The target was acylphosphatase from Sulfobacillus.

Target sequence: MSIKRYRVTVVGRVQGVGFRQSAWEVAQRYHISGWVRNCSDPSQVQLEIEGEQEQVSSFIEWLQHGPTFARVDHVYHEEMPVQGSSQFEIRR

Starting nanobody, numbered sequentially along the chain: ELQLVESGGGLVQAGGSLTVSCAASGRAFPILEMGWSRQAPGKERELVAGIIGGGDLEYADTVKGRFTISRDNAKNTLYLQMNSLKPEDTAMYYCAAVTIDEDDDDELYWGQGTQVTVSG

All structures were computed models, and the binding outcomes were predicted from them rather than measured.

The first design carried E107T in the nanobody's CDR3, where Glu107 had rested against target Gln21. The modelled interface improved, and this design became the parent. Thr107 only grazed Gln21, but contacts shifted elsewhere. Binder Ser37 gained a hydrogen bond to target Thr68, binder Leu47 moved from Thr68 to Phe69, and the backbone of binder Asp104 bonded to target Arg20. Salt bridges from binder Asp103 and Asp105 to target Arg92 and Arg20, respectively, were lost. The benefit probably came from this resettling more than from threonine's own contact.

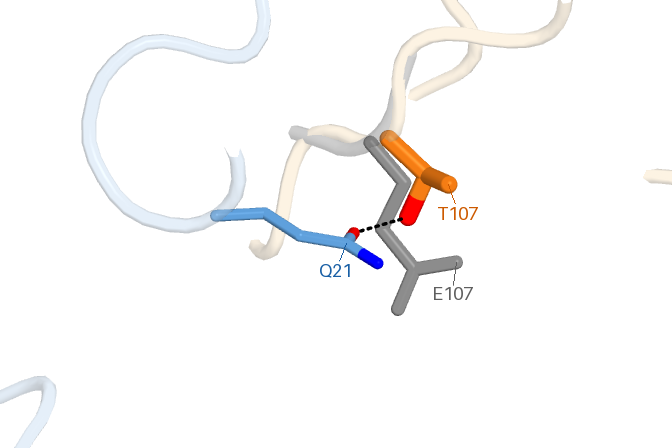
E107T beside target Gln21, with the old side chain gray, the new one orange and the target blue. These views use one predicted model apiece and draw its polar contacts as dashes; the text counts only contacts that most of the models share.

D103W replaced a CDR3 aspartate whose backbone hydrogen-bonded to target Arg92. The design ranked worse than the parent. Tryptophan kept that bond, so the contacts did not explain the result, although removing a negative charge near an arginine may have mattered.

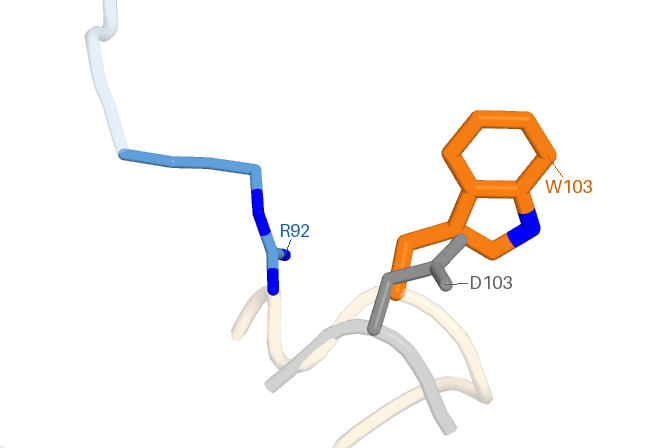
D103W with target Arg92.

E33W, D103Y and L108H were tried together. In CDR1, Glu33 had formed a salt bridge with target Arg13 and touched Phe69. In CDR3, Asp103 had bonded to target Arg92, and Leu108 had lain against target Thr68 and Phe69. The combination was predicted to impair binding severely. No reliable pose emerged, and the loss could not be assigned to one mutation.

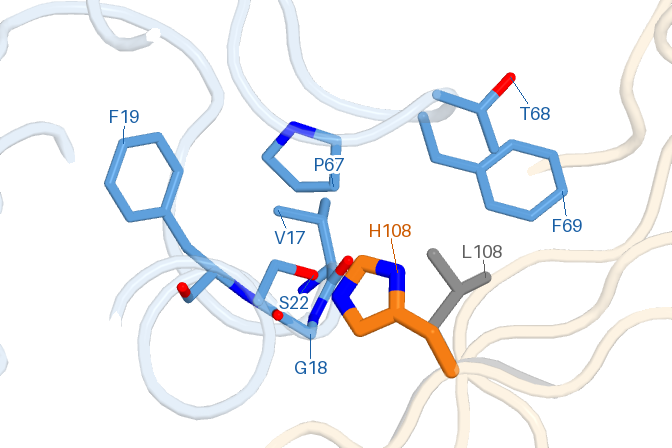
L108H laid onto the parent's pose, near target Pro67, Thr68 and Phe69.

E33A shortened the binder glutamate that paired with target Arg13 and touched Phe69. This design ranked better and became the parent. Ala33 gave up the salt bridge but still met Phe69, while binder Ile52 gained contact with that ring and binder Asp105 regained its bridge to target Arg20. A small nonpolar group probably suited the edge of the ring better than a carboxylate, which is costly to shield from water.

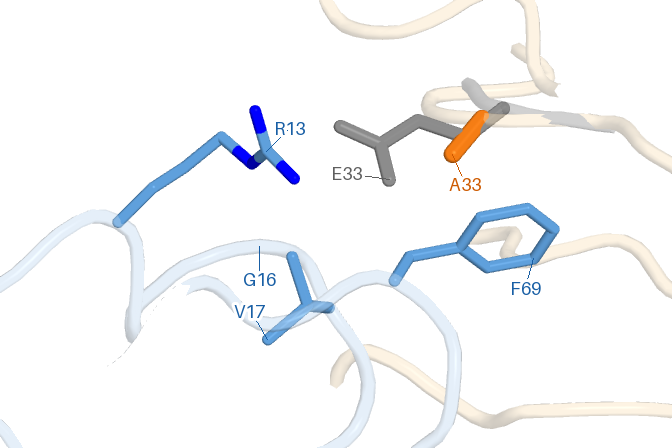
E33A among target Arg13, Gly16, Val17 and Phe69.

The next design combined P30R and M34V in CDR1 with D105E in CDR3. Pro30 had made no persistent contact, Met34 had brushed target Phe69, and Asp105 had formed salt bridges with target Arg20 and Arg92. The modelled interaction got stronger, and all three mutations joined E33A and E107T in the parent. Arg30 still had no steady partner, Val34 brushed Phe69, and Glu105 lost both bridges, only grazing Arg20. Binder Asp106, however, gained a hydrogen bond to the backbone of target Gly16. Better seating of Asp106 may have outweighed the lost bridges, but no single mutation could be credited.

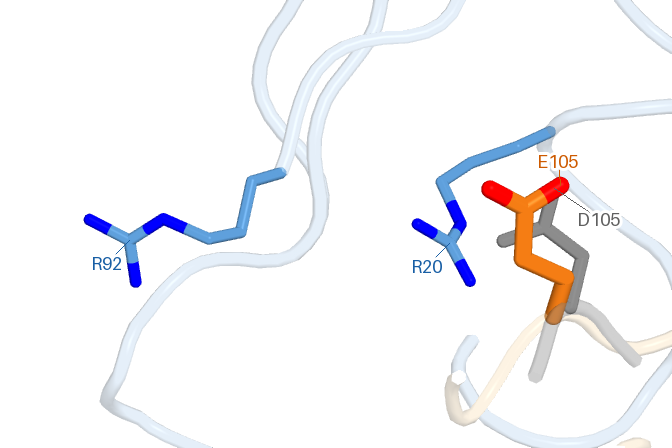
D105E with target Arg20 and Arg92.

V34I, V98I and D104T followed. Binder Val34 had lightly touched target Phe69, Val98 in CDR3 had packed against target Val17 and Phe69, and the backbone of binder Asp104 had bonded to target Arg20. The design ranked far worse and could not be placed with confidence. Two larger side chains may have crowded Phe69, though their effects were not separated from that of D104T.

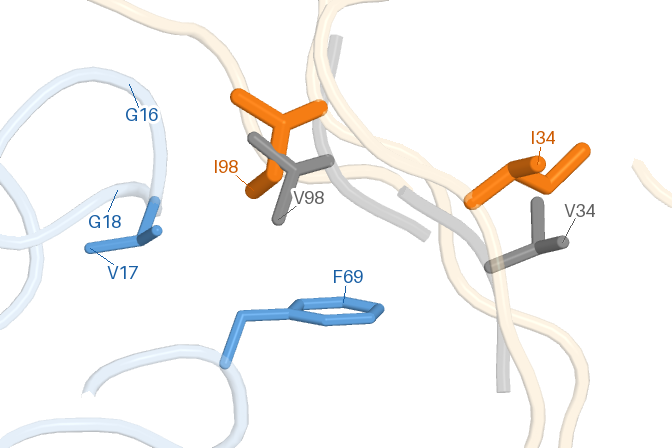
V98I and V34I near target Val17 and Phe69.

V98A trimmed the binder valine that lay against target Val17 and Phe69. It was expected to reduce affinity sharply. Alanine still reached both residues, but binder Asp106 lost its hydrogen bonds to the backbone of target Gly16 and Val17. Valine's bulk may therefore have helped hold CDR3 in position against this target loop.

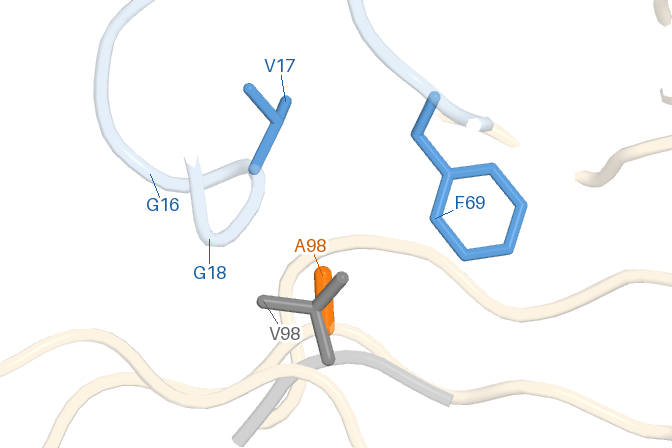
V98A beside target Gly16, Val17, Gly18 and Phe69.

A33F, I52Q and L108S changed three binder residues around target Phe69. Ile52, in CDR2, had also touched target Arg13, and Leu108 had touched target Thr68. The modelled interface deteriorated greatly, leaving no dependable pose. Added bulk at one site and polar groups at two others plausibly spoiled the pocket for the ring, but their shares were unknown.

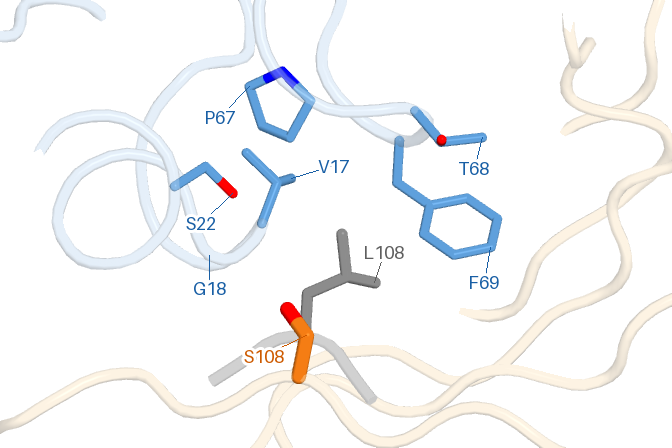
L108S near target Pro67, Thr68 and Phe69.

Another design joined A33E with L57I and T107S. On the binder, Ala33 had contacted target Phe69, Leu57 had lacked a steady partner, and Thr107 had skimmed target Gly18. It ranked far below the parent. Glu33 recovered its bridge to target Arg13 and still touched Phe69, but binder Glu58 lost its own bridge to that arginine. Binder Ile52 left Phe69, and at target Thr68 the bond from binder Ser37 gave way to contact with Leu47. The result agreed with the earlier preference for Ala33, perhaps because the glutamates competed for Arg13, although the other mutations could have contributed.

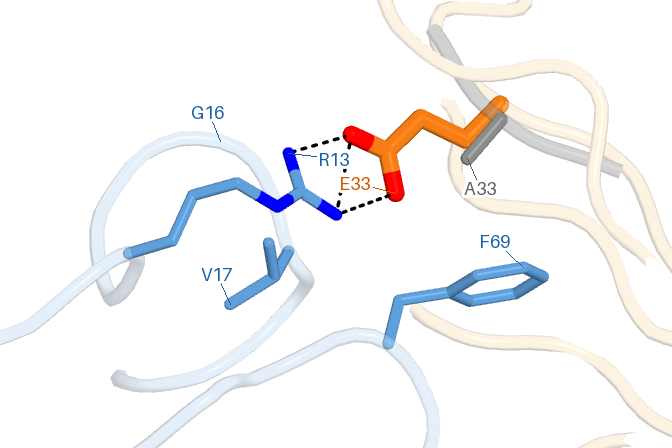
A33E with target Arg13, Val17 and Phe69.

V98Y put an aromatic ring where the binder's valine had met target Val17 and Phe69. Predicted binding was greatly impaired, and the model settled on no trustworthy arrangement. Tyrosine was probably too large for the space.

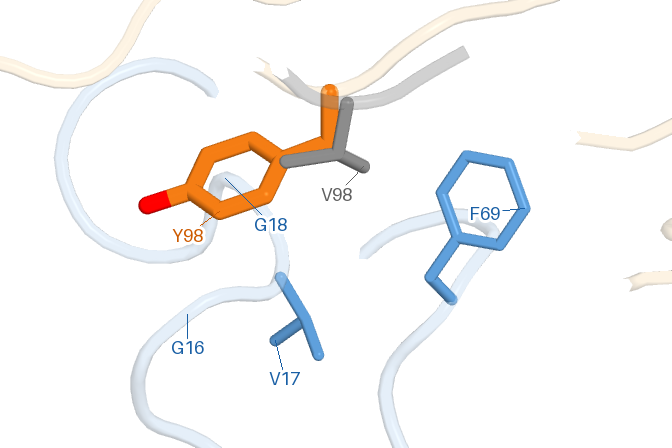
V98Y near target Val17 and Phe69.

I52P altered the CDR2 isoleucine that leaned on target Arg13 and Phe69. The modelled interaction got weaker. Proline kept the Arg13 contact but no longer reached Phe69, suggesting that isoleucine's nonpolar reach toward the ring was useful.

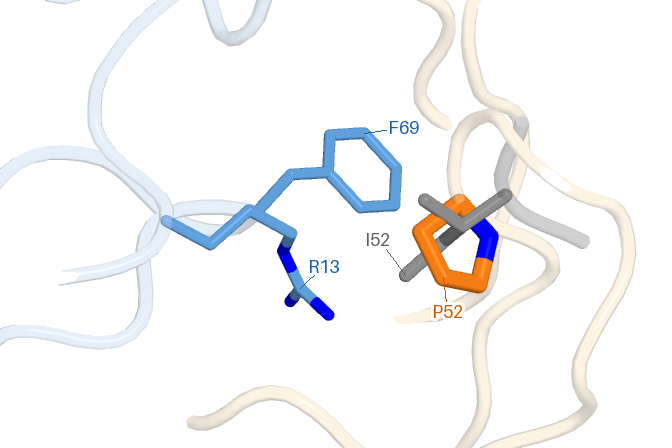
I52P with target Arg13 and Phe69.

V98L lengthened the binder side chain facing target Val17 and Phe69 by one carbon. The design ranked far worse. Leucine kept both contacts, but binder Leu32 left target Gly16, and binder Ser37 and Asp104 lost their hydrogen bonds to target Thr68 and Arg20, respectively. Its different length and branching probably displaced the surrounding interface, so hydrophobicity alone seemed insufficient here.

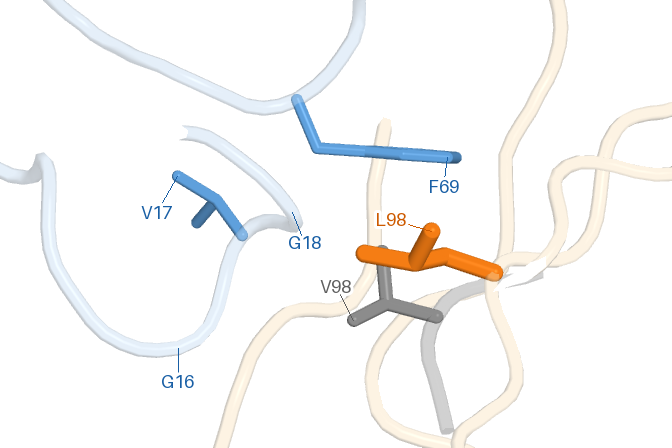
V98L among target Gly16, Val17, Gly18 and Phe69.

G35V added a side chain to a CDR1 glycine that had only just reached target Phe69. A large drop in affinity was predicted, with no reliable pose. The absence of a side chain may have been what left room for the ring.

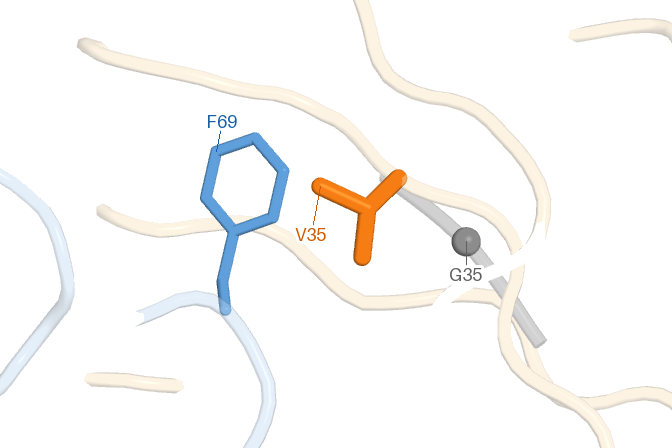
G35V beside target Phe69.

I52E introduced a negative charge where the binder's isoleucine had contacted target Arg13 and Phe69. The modelled interface deteriorated markedly. Glu52 lay against Arg13 and formed a salt bridge with it, but lost Phe69. As at binder position 33, pairing with this arginine apparently did not repay the cost of a charge near the aromatic ring.

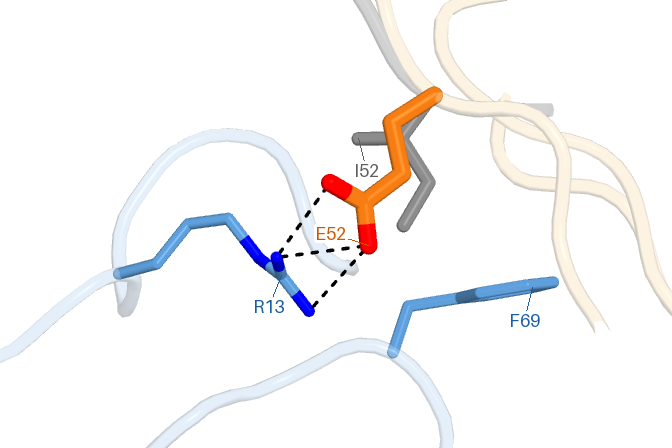
I52E with target Arg13 and Phe69.

L108Q exchanged the CDR3 leucine covering target Thr68 and Phe69 for a polar residue of similar size. This was predicted to impair binding substantially. Gln108 made a backbone hydrogen bond to target Gln21 but lost both packing contacts. Binder Ser37 also lost its bond to Thr68, which binder Leu47 now touched. The leucine's nonpolar surface was probably worth more than the new bond.

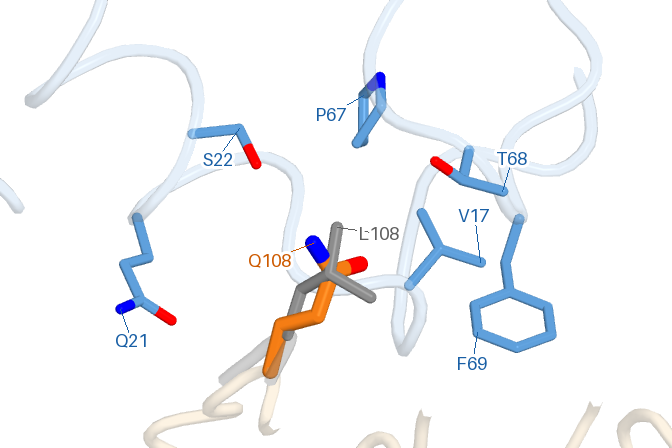
L108Q near target Gln21, Thr68 and Phe69.

D106Y replaced the CDR3 aspartate that hydrogen-bonded to the backbone of target Gly16, Val17 and Gly18, nestled against both glycines and formed a salt bridge with Arg20. The design ranked far worse and yielded no credible pose. A compact carboxylate can accept bonds from several backbone amides while pairing with an arginine, a role that a bulky, neutral tyrosine probably could not fill.

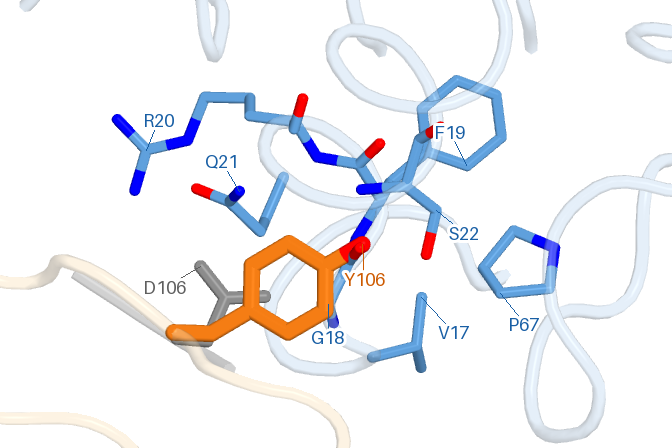
D106Y laid onto the parent's pose, near target Val17, Gly18, Phe19 and Arg20.

G35R placed a long, charged side chain at the binder glycine that grazed target Phe69. The modelled interaction became much weaker, and the binder's placement was uncertain. Together with G35V, this suggested little room at the position, and repulsion from target Arg13 may have added to the penalty.

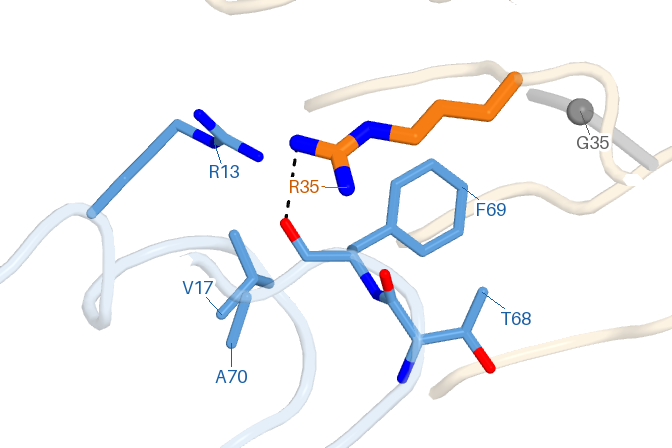
G35R among target Arg13, Val17, Thr68 and Phe69.

E58K, A97S and D106W came as a set. Glu58 in CDR2 had paired with target Arg13, Ala97 in CDR3 had brushed target Phe69, and binder Asp106 had held the target's Gly16 to Gly18 backbone and Arg20. Expected affinity fell steeply, and no pose could be trusted. Losing Asp106 might have sufficed, judging from D106Y, but the charge reversal beside Arg13 and the serine were not tested alone.

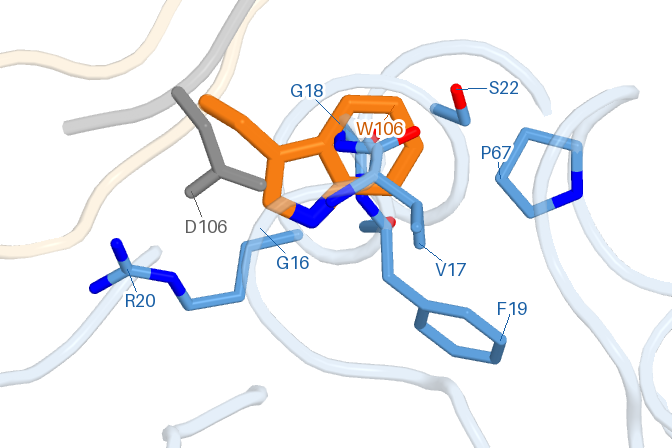
D106W laid onto the parent's pose, near target Gly16, Val17, Gly18 and Arg20.

I52Y enlarged the binder residue resting on target Arg13 and Phe69. The design ranked far worse than the parent. Tyrosine kept both contacts and added a hydrogen bond to Arg13. However, target Thr68 lost its bond to binder Ser37 and its packing with Leu108, gaining only binder Leu47. The larger ring may have shifted the target's Thr68 and Phe69 loop out of its seat.

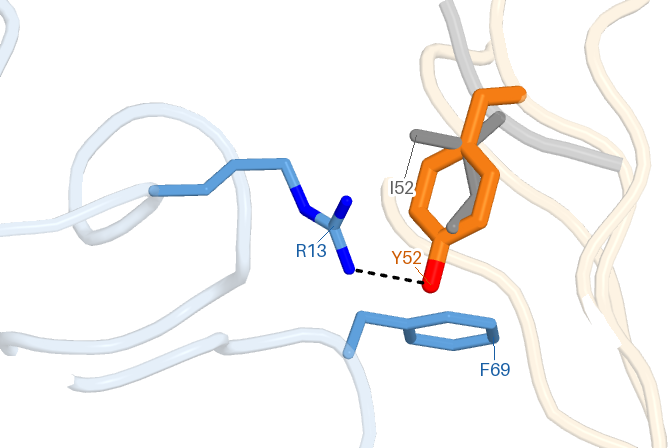
I52Y with target Arg13 and Phe69.

The best design overall carried P30R, E33A, M34V, D105E and E107T. It ranked far better than the starting nanobody, and its interface was predicted with confidence.

Final sequence: ELQLVESGGGLVQAGGSLTVSCAASGRAFRILAVGWSRQAPGKERELVAGIIGGGDLEYADTVKGRFTISRDNAKNTLYLQMNSLKPEDTAMYYCAAVTIDEDDEDTLYWGQGTQVTVSG

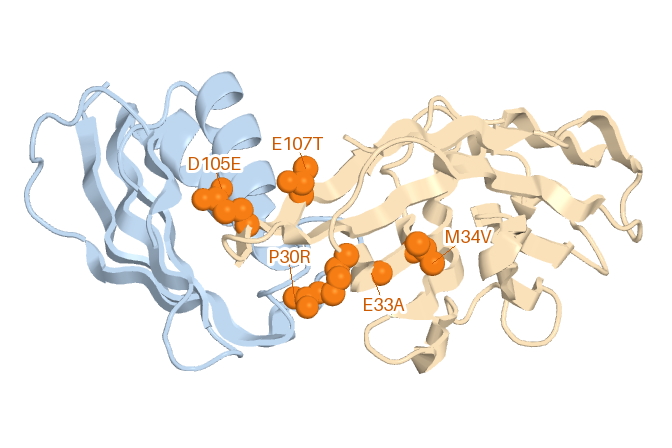
The final complex, with the target pale blue, the binder pale orange and the side chains that differ from the start as orange spheres.

The predictions favored a binder that gripped two target loops. Target Phe69 called for a close-fitting nonpolar pocket, formed by binder Ala33, Leu47, Ile52, Ala96, Val98 and Leu108, with Gly35 apparently leaving space. Neighboring target Thr68 was held by a hydrogen bond from binder Ser37 and by packing from Leu108 and Trp110. Shape mattered as well as chemistry: valine outranked both smaller and larger residues at 98, isoleucine was preferred at 52, alanine at 33 and leucine at 108.

At the target's Gly16 to Gly18 loop, the models favored binder Asp106, whose carboxylate bonded to the backbone and paired with target Arg20. Binder Leu32 on target Gly16, the binder Asp104 backbone on target Arg20 and binder Glu58 on target Arg13 completed the interface, although none was tested alone. Threonine was preferred to glutamate at binder position 107.

The predictions argued against replacing binder Asp106, adding bulk at 35, resizing Val98, or bringing charged, polar or oversized groups into the pocket at 33, 52 or 108. A new salt bridge or hydrogen bond did not compensate when it came at the expense of packing around target Thr68 and Phe69.